User: A tyrosine on a strand marks the site on this target, a DUF1573 domain-containing protein from Odoribacteraceae, possibly shown as a single domain. The starting design is a 68-residue minibinder.

Target: MYKIILSLLCILGYSCTAPKPDLVLSTSIYDFGILETNHIYKGAVIIKNAGKGVLKIQAVDPDCSCTDVSVTKKELSAGDTCLLKFIYNTHLKSGKYENYICITANTDSLVHILQINSLVDL

Starting binder: DFEEFLEQLFKDIQYYFMYEKARRELEEMIRKASSPSESKLRRFLKRRLMKLDRDYRRYVRRRLRELQ

Computed backbone of the complex, before any changes:
């Protein structure tokens, strides 16, 4: 009885600690600084799987057609990294901008936000 | 056949739970982004929530047609 109960407790504790992915961005705010209008600018941030489960990146969605976004890997093993790459077009822009990228993944918090700042000078 | 039906039913249930979780997270983020300086973030999150709801309604409508 005692040994069976102890074994069941170990099994339950082991199942409760199933490995989980953990998405960490190198920064939550990327600042382009001062940009020229009517140009193309490239940026990137690092996505790291700081968890012990496999991280699956399900979607990356920008707030504007002015921004093109991709990831270099959609699946990350524990401790692995990839790049979230974006191309920002300042066509017909002038002034201060705050743009956003929504990242959806199989993490406990499904939604992750990257903010992109710029000041587009005439 | 019945196995295909069960497989698709499981996918429909998984899709529903993913949708509901994403919806609740976006609603919480919108509520937390309440300051005037966060108005652009709040509008972006609201647009993401509206798209999520539209995509789910489209999925459900398609699945109902397939089951007719």
């Amino acid at each position: 009885m005692y040994k069976i109960i102890l074994s069941l407790l170990c099994i339950l504790g082991y199942s409760c600690t199933a490995p989980k992915p953990d998405l960490v961005l190198s920064t939550s705010i990327y600042d382009f600084g001062i940009l020229e209008t009517n140009h193309i600018y490239k940026g990137a941030v690092i996505i790291k799987n700081a968890g012990k489960g496999v991280l699956k990146i399900q979607a990356v969605d920008p707030d504007c057609s002015c921004t093109d976004v991709s990831v270099t890997k959609k699946e990350l093993s524990a401790g692995d990294t990839c790049l979230l790459k974006f191309i920002y077009n300042t066509h017909l822009k002038s002034g201060k901008y705050e743009n956003y990228i929504c990242i959806t993944a199989n993490t406990d918090s499904l939604v992750h936000i990257l903010q992109i700042n710029s000041l587009v000078d005439l | 056949d019945f196995e295909e039906f069960l497989e698709q039913l499981f996918k429909d249930i998984q899709y529903y739970f993913m949708y509901e979780k994403a919806r609740r997270e976006l609603e919480e983020m919108i509520r937390k982004a309440s300051s005037p300086s966060e108005s652009k973030l709040r509008r972006f999150l609201k647009r993401r929530l509206m798209k999520l709801d539209r995509d789910y309604r489209r999925y459900v409508r398609r699945r109902l047609r397939e089951l007719q």

How do the two meet?

Expert: Binder helix 1 lies against the target's D108 to V111, where a loop runs into a strand. Helix 2 covers the target's tyrosine, Y100, and nearby residues including D61, D63, C102 and I113. All complexes here are computer models, and every outcome is a prediction drawn from them. Each mutant is compared with the reference, the best design so far.

User: What does M29V do, in binder helix 1?

Expert: It ranks far worse and is dropped. M29 rests against the target's V111, whereas the valine mutant cannot be placed reliably on the target. Valine is shorter and branches near the backbone, so it may lack the reach and suit the helix less well.

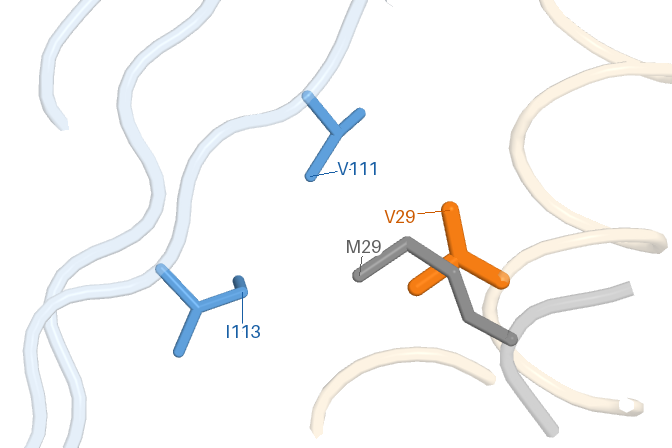
M29V near target V111 and I113, with the old side chain gray, the new one orange and target residues blue. Only one of the repeated predictions is pictured each time, with dashes for its possible hydrogen bonds; the text counts only contacts that most of the models share.

User: And L45F, in helix 2?

Expert: This is predicted to impair binding, so leucine stays. Both side chains touch the target's I113, and the mutant adds a hydrogen bond from binder K40 to the backbone of target E98. Those contacts don't explain the decline, though a rigid ring may fit less comfortably.

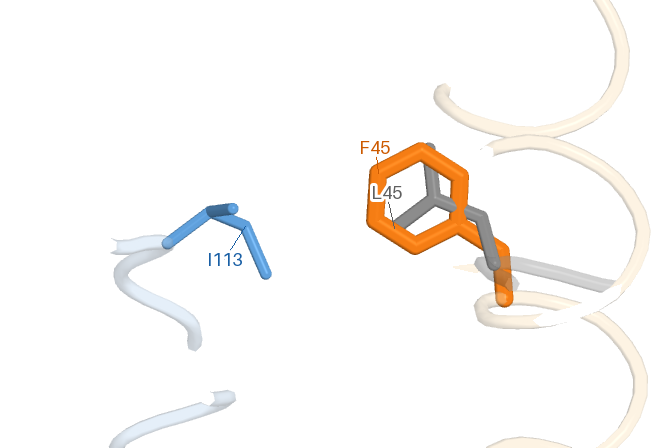
L45F beside target I113.

User: What about E25Y, in helix 1?

Expert: The mutant is far inferior by the score and is discarded. E25 lies against the target's S109 and L110 and hydrogen bonds to the backbone of L110 and V111. Tyrosine touches S109 and V111 but loses those bonds. Binder K21 also lets go of target D108 and L110 and approaches the like-charged target K20, while binder M29 leaves V111. New contacts, including a salt bridge from binder K40 to target D63, apparently cannot compensate.

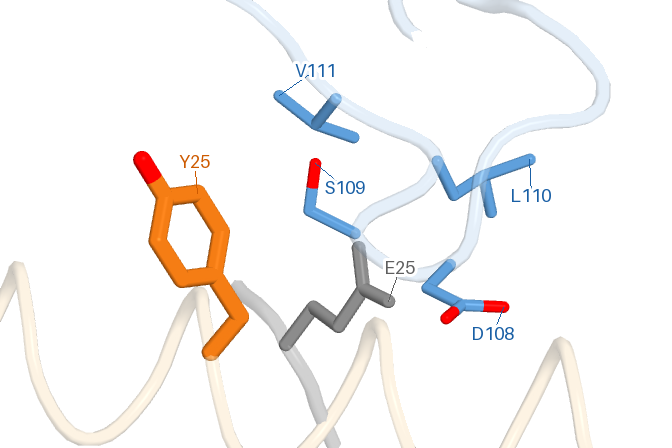
E25Y with target D108, S109, L110 and V111.

User: How does L45K fare?

Expert: It is predicted to destabilize the complex severely, and leucine stays. The leucine's contact with target I113 gives way to a model with no dependable binding arrangement. A charge is probably unwelcome beside that nonpolar side chain.

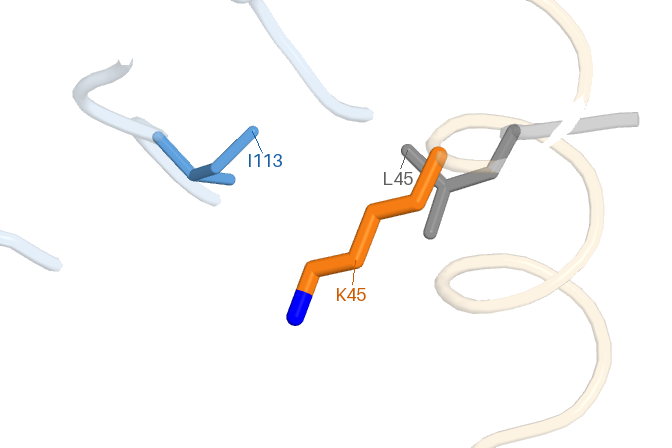
L45K near target I113.

User: What happens with K21M, in helix 1?

Expert: It ranks worse and is not kept. Lysine leans on the target's L110 and hydrogen bonds to the backbone of D108. Methionine preserves the L110 contact but has no amino group to donate that bond, which may contribute to the loss.

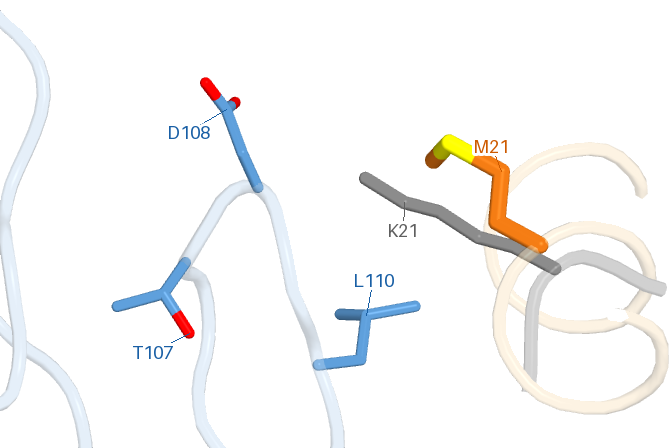
K21M with target T107, D108 and L110.

User: And K21Y?

Expert: Tyrosine is predicted to impair binding greatly, so lysine remains. Yet it keeps the D108 backbone bond and touches both D108 and L110, while binder E25 gains a hydrogen bond to target S109. The contacts leave this unexplained. Perhaps lysine's charge or flexibility matters, since the bond alone is not enough.

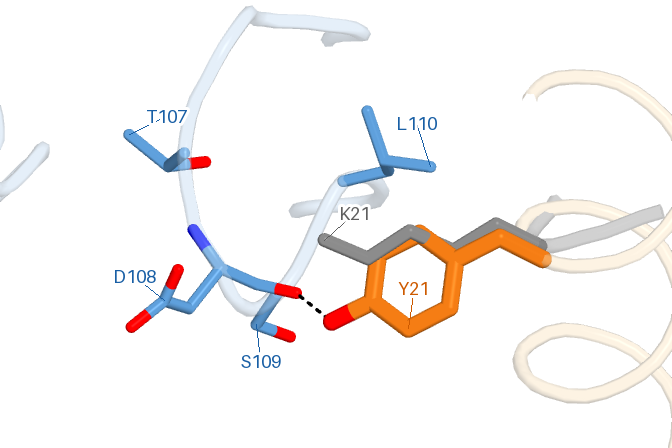
K21Y with target T107, D108, S109 and L110.

User: What does F44S do, in helix 2?

Expert: It is inferior by the score, and phenylalanine is retained. The ring spans the target's D63, Y100, I101 and C102. Serine still touches D63 and Y100 and hydrogen bonds to D63, but no longer reaches I101 or C102. Binder K51 gains a salt bridge to target D61, yet these polar additions seem a poor trade for broad nonpolar coverage.

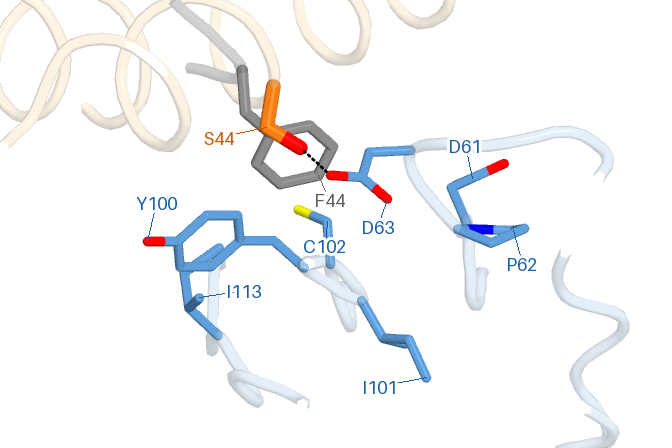
F44S among target D61, P62, D63, Y100, I101, C102 and I113.

User: What about A22K, in helix 1?

Expert: This is predicted to improve binding, and the mutant becomes the reference. Alanine only grazes the target's L110, while lysine reaches T104. Its long, slender chain plausibly fills space that alanine leaves empty.

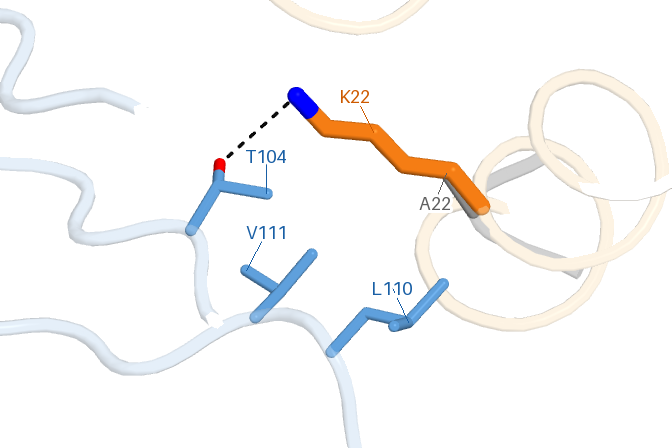
A22K with target T104, L110 and V111.

User: And M18Y, a turn earlier in that helix?

Expert: It ranks better and is carried forward with K22. Methionine sits against the target's L110, whereas tyrosine brushes Q58, T104 and L110. A ring with a polar tip may suit this mixed surface, but such light contacts do not clearly account for the gain.

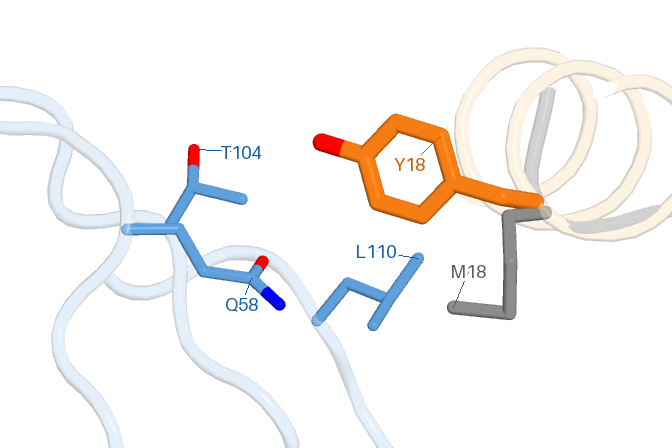
M18Y near target Q58, T104 and L110, with the old binder laid onto the new pose.

User: How does E25A compare with that reference?

Expert: It is predicted to destabilize the complex, so glutamate stays. Alanine touches the target's L110 but gives up S109 and the backbone bonds to L110 and V111. Binder K21 also loses its bond to D108, and binder K22 its contact with V111. As with tyrosine, the missing bonds at position 25 are a likely cause.

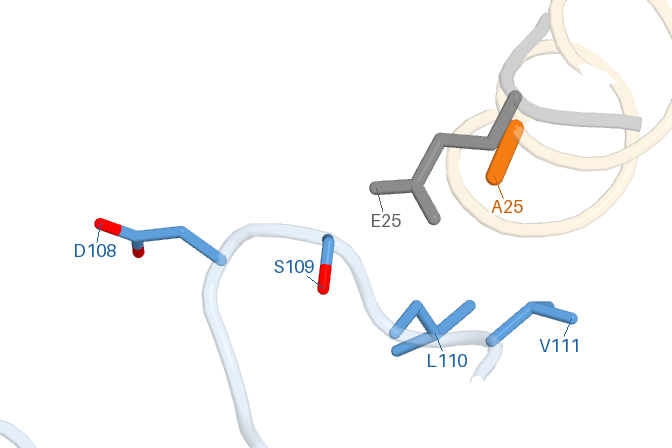
E25A with target D108, S109, L110 and V111.

User: What does D53E do, in helix 2?

Expert: The ranking is essentially unchanged, as is the reference. Neither residue makes lasting contact with the target, and the charge is conserved.

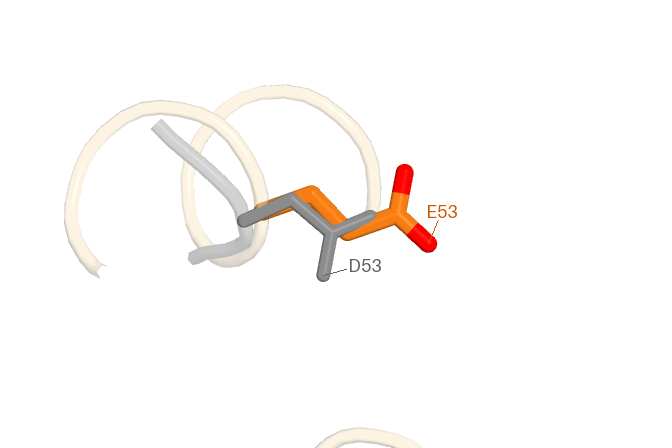
D53E, with no target residue close enough to be drawn.

User: And E7K, in helix 1?

Expert: It ranks about level and is not adopted. The charge reverses, but neither side chain engages the target consistently, which probably explains the indifference.

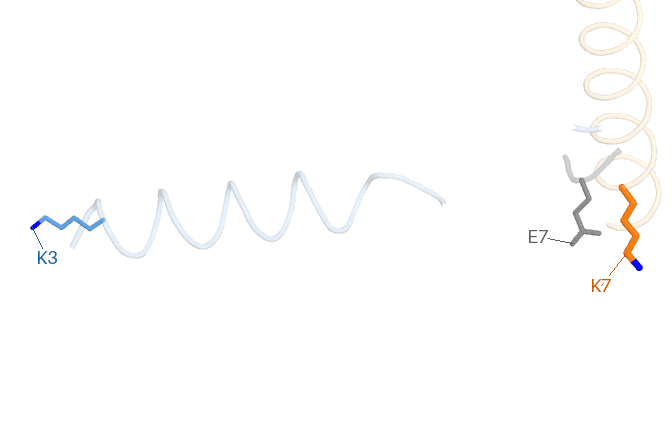
E7K with target K3.

User: What happens with R48Q, in helix 2?

Expert: The mutant is superior by the score and becomes the reference. Arginine lies against the target's D61 and forms a salt bridge with it. Glutamine instead settles on C102, and binder L45 loses contact with target I113. A shorter, neutral side chain may fit better here, and an exposed salt bridge can be worth little because water competes for both charges.

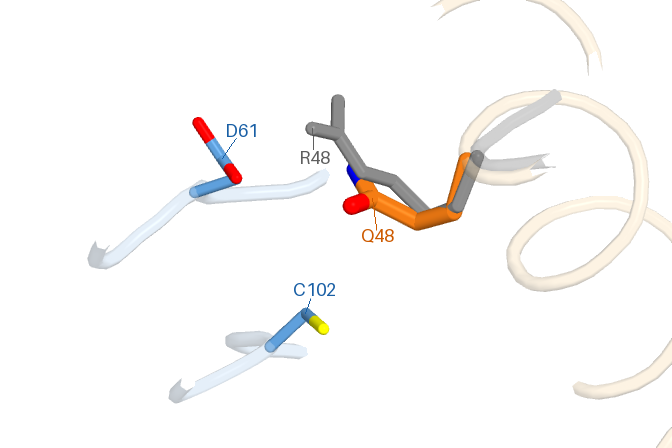
R48Q with target D61 and C102.

User: What does E25Y do on this background?

Expert: It again ranks far worse and is set aside. Of glutamate's partners, tyrosine keeps only the target's S109, losing the backbone bonds to L110 and V111. Binder K21 releases D108, although binder L45 regains I113. The ring may be too bulky to let the helix sit properly against that backbone.

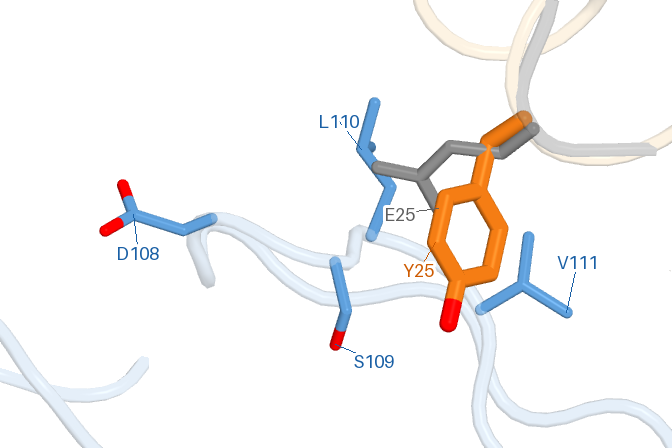
E25Y beside target D108, S109, L110 and V111.

User: And E25H?

Expert: Predicted binding is about the same, so the reference keeps glutamate. Histidine touches the target's S109 and V111 and preserves the backbone bonds to L110 and V111. Elsewhere, binder K40 gains contact with target E98 and Y100, and binder F44 replaces M29 against I113. K21 loses its D108 bond here too, which suggests that the bonds made by position 25 itself separate histidine from alanine and tyrosine.

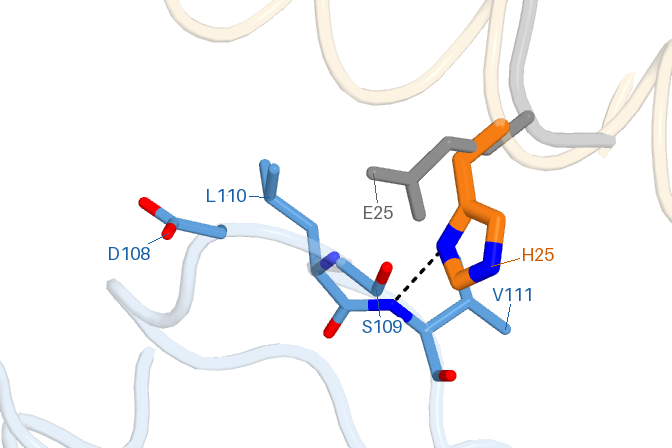
E25H with target D108, S109, L110 and V111.

User: What about K22W?

Expert: It is predicted to destabilize the complex strongly and is dropped. In the reference, lysine hydrogen bonds to the target's T104 and lies against T104 and V111. Tryptophan touches T104 and L110 but loses the bond and V111. Binder Y18 also comes off T104, while L45 regains I113. The large ring may crowd its neighbors.

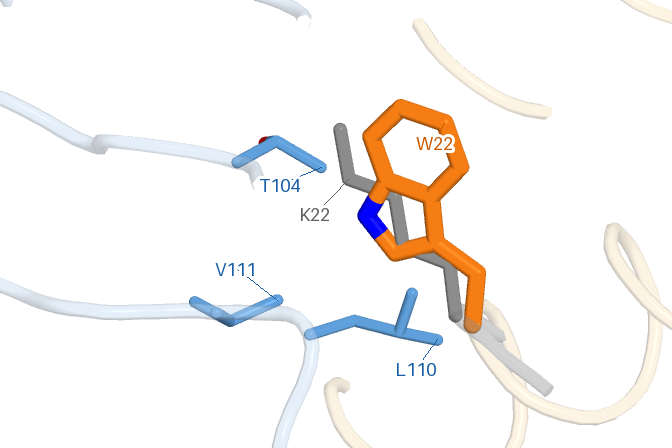
K22W with target T104, L110 and V111.

User: And K22R?

Expert: Arginine is far inferior by the score, so lysine stays. It keeps the T104 bond and the contacts with T104 and V111, even adding a salt bridge to target D61, and binder L45 regains I113. Nothing in those contacts explains the drop. Its broad tip may share tryptophan's problem of bulk.

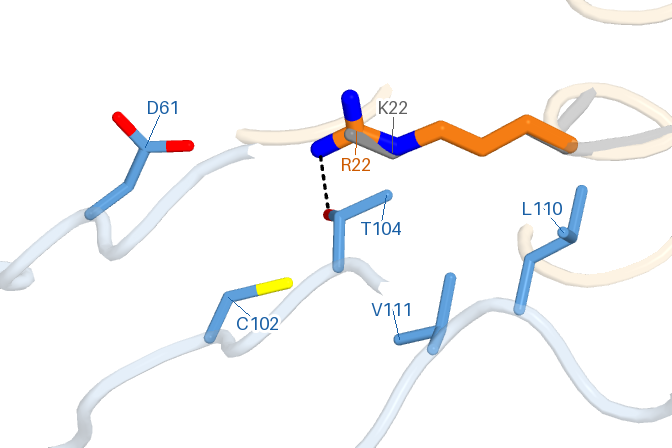
K22R with target D61, C102, T104, L110 and V111.

User: What does R47H do, in helix 2?

Expert: It makes no appreciable difference to the ranking and is not kept. Arginine only skims the target's D63, and histidine has no persistent partner, so little seems at stake. Binder L45 touches I113 again, without evident benefit.

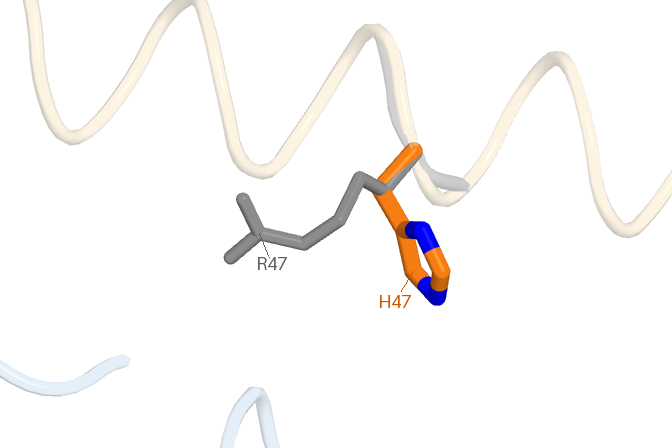
R47H with the old binder laid onto the new pose and no target residue close enough to be drawn.

User: Which design is best overall?

Expert: The one combining M18Y, A22K and R48Q. It ranks far better than the start, and its interface is modeled with confidence.

Final binder: DFEEFLEQLFKDIQYYFYYEKKRRELEEMIRKASSPSESKLRRFLKRQLMKLDRDYRRYVRRRLRELQ

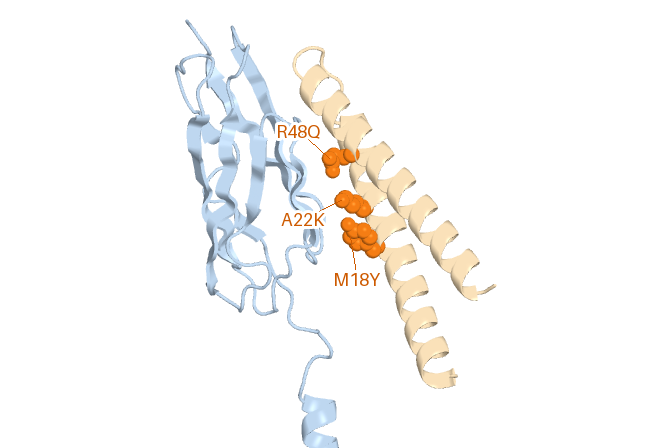
The final complex, with the target pale blue, the binder pale orange and the side chains that differ from the start as orange spheres.

User: What does this target want from a binder?

Expert: On helix 1, the predictions favor a side chain at position 25 that hydrogen bonds to the backbone of target L110 and V111, either glutamate or histidine. They favor lysine at 21, by the target's D108, and at 22, against T104 and V111. Tyrosine at 18 rests on Q58 and T104 in the final model, while leucine at 26 and methionine at 29 cover V111, the methionine also reaching I113.

On helix 2, they favor phenylalanine at 44 across the target's Y100 to C102, with leucine at 41 also on Y100. Leucine is preferred at 45, and neutral glutamine at 48 against C102. Positions 7, 47 and 53 tolerate the changes tried.

The predictions argue against bulky replacements at 21 and 22, tyrosine or alanine at 25, shrinking 29 or 44, and a ring or charge at 45. They also give no reason to chase salt bridges with the target's D61, since the best design does without one.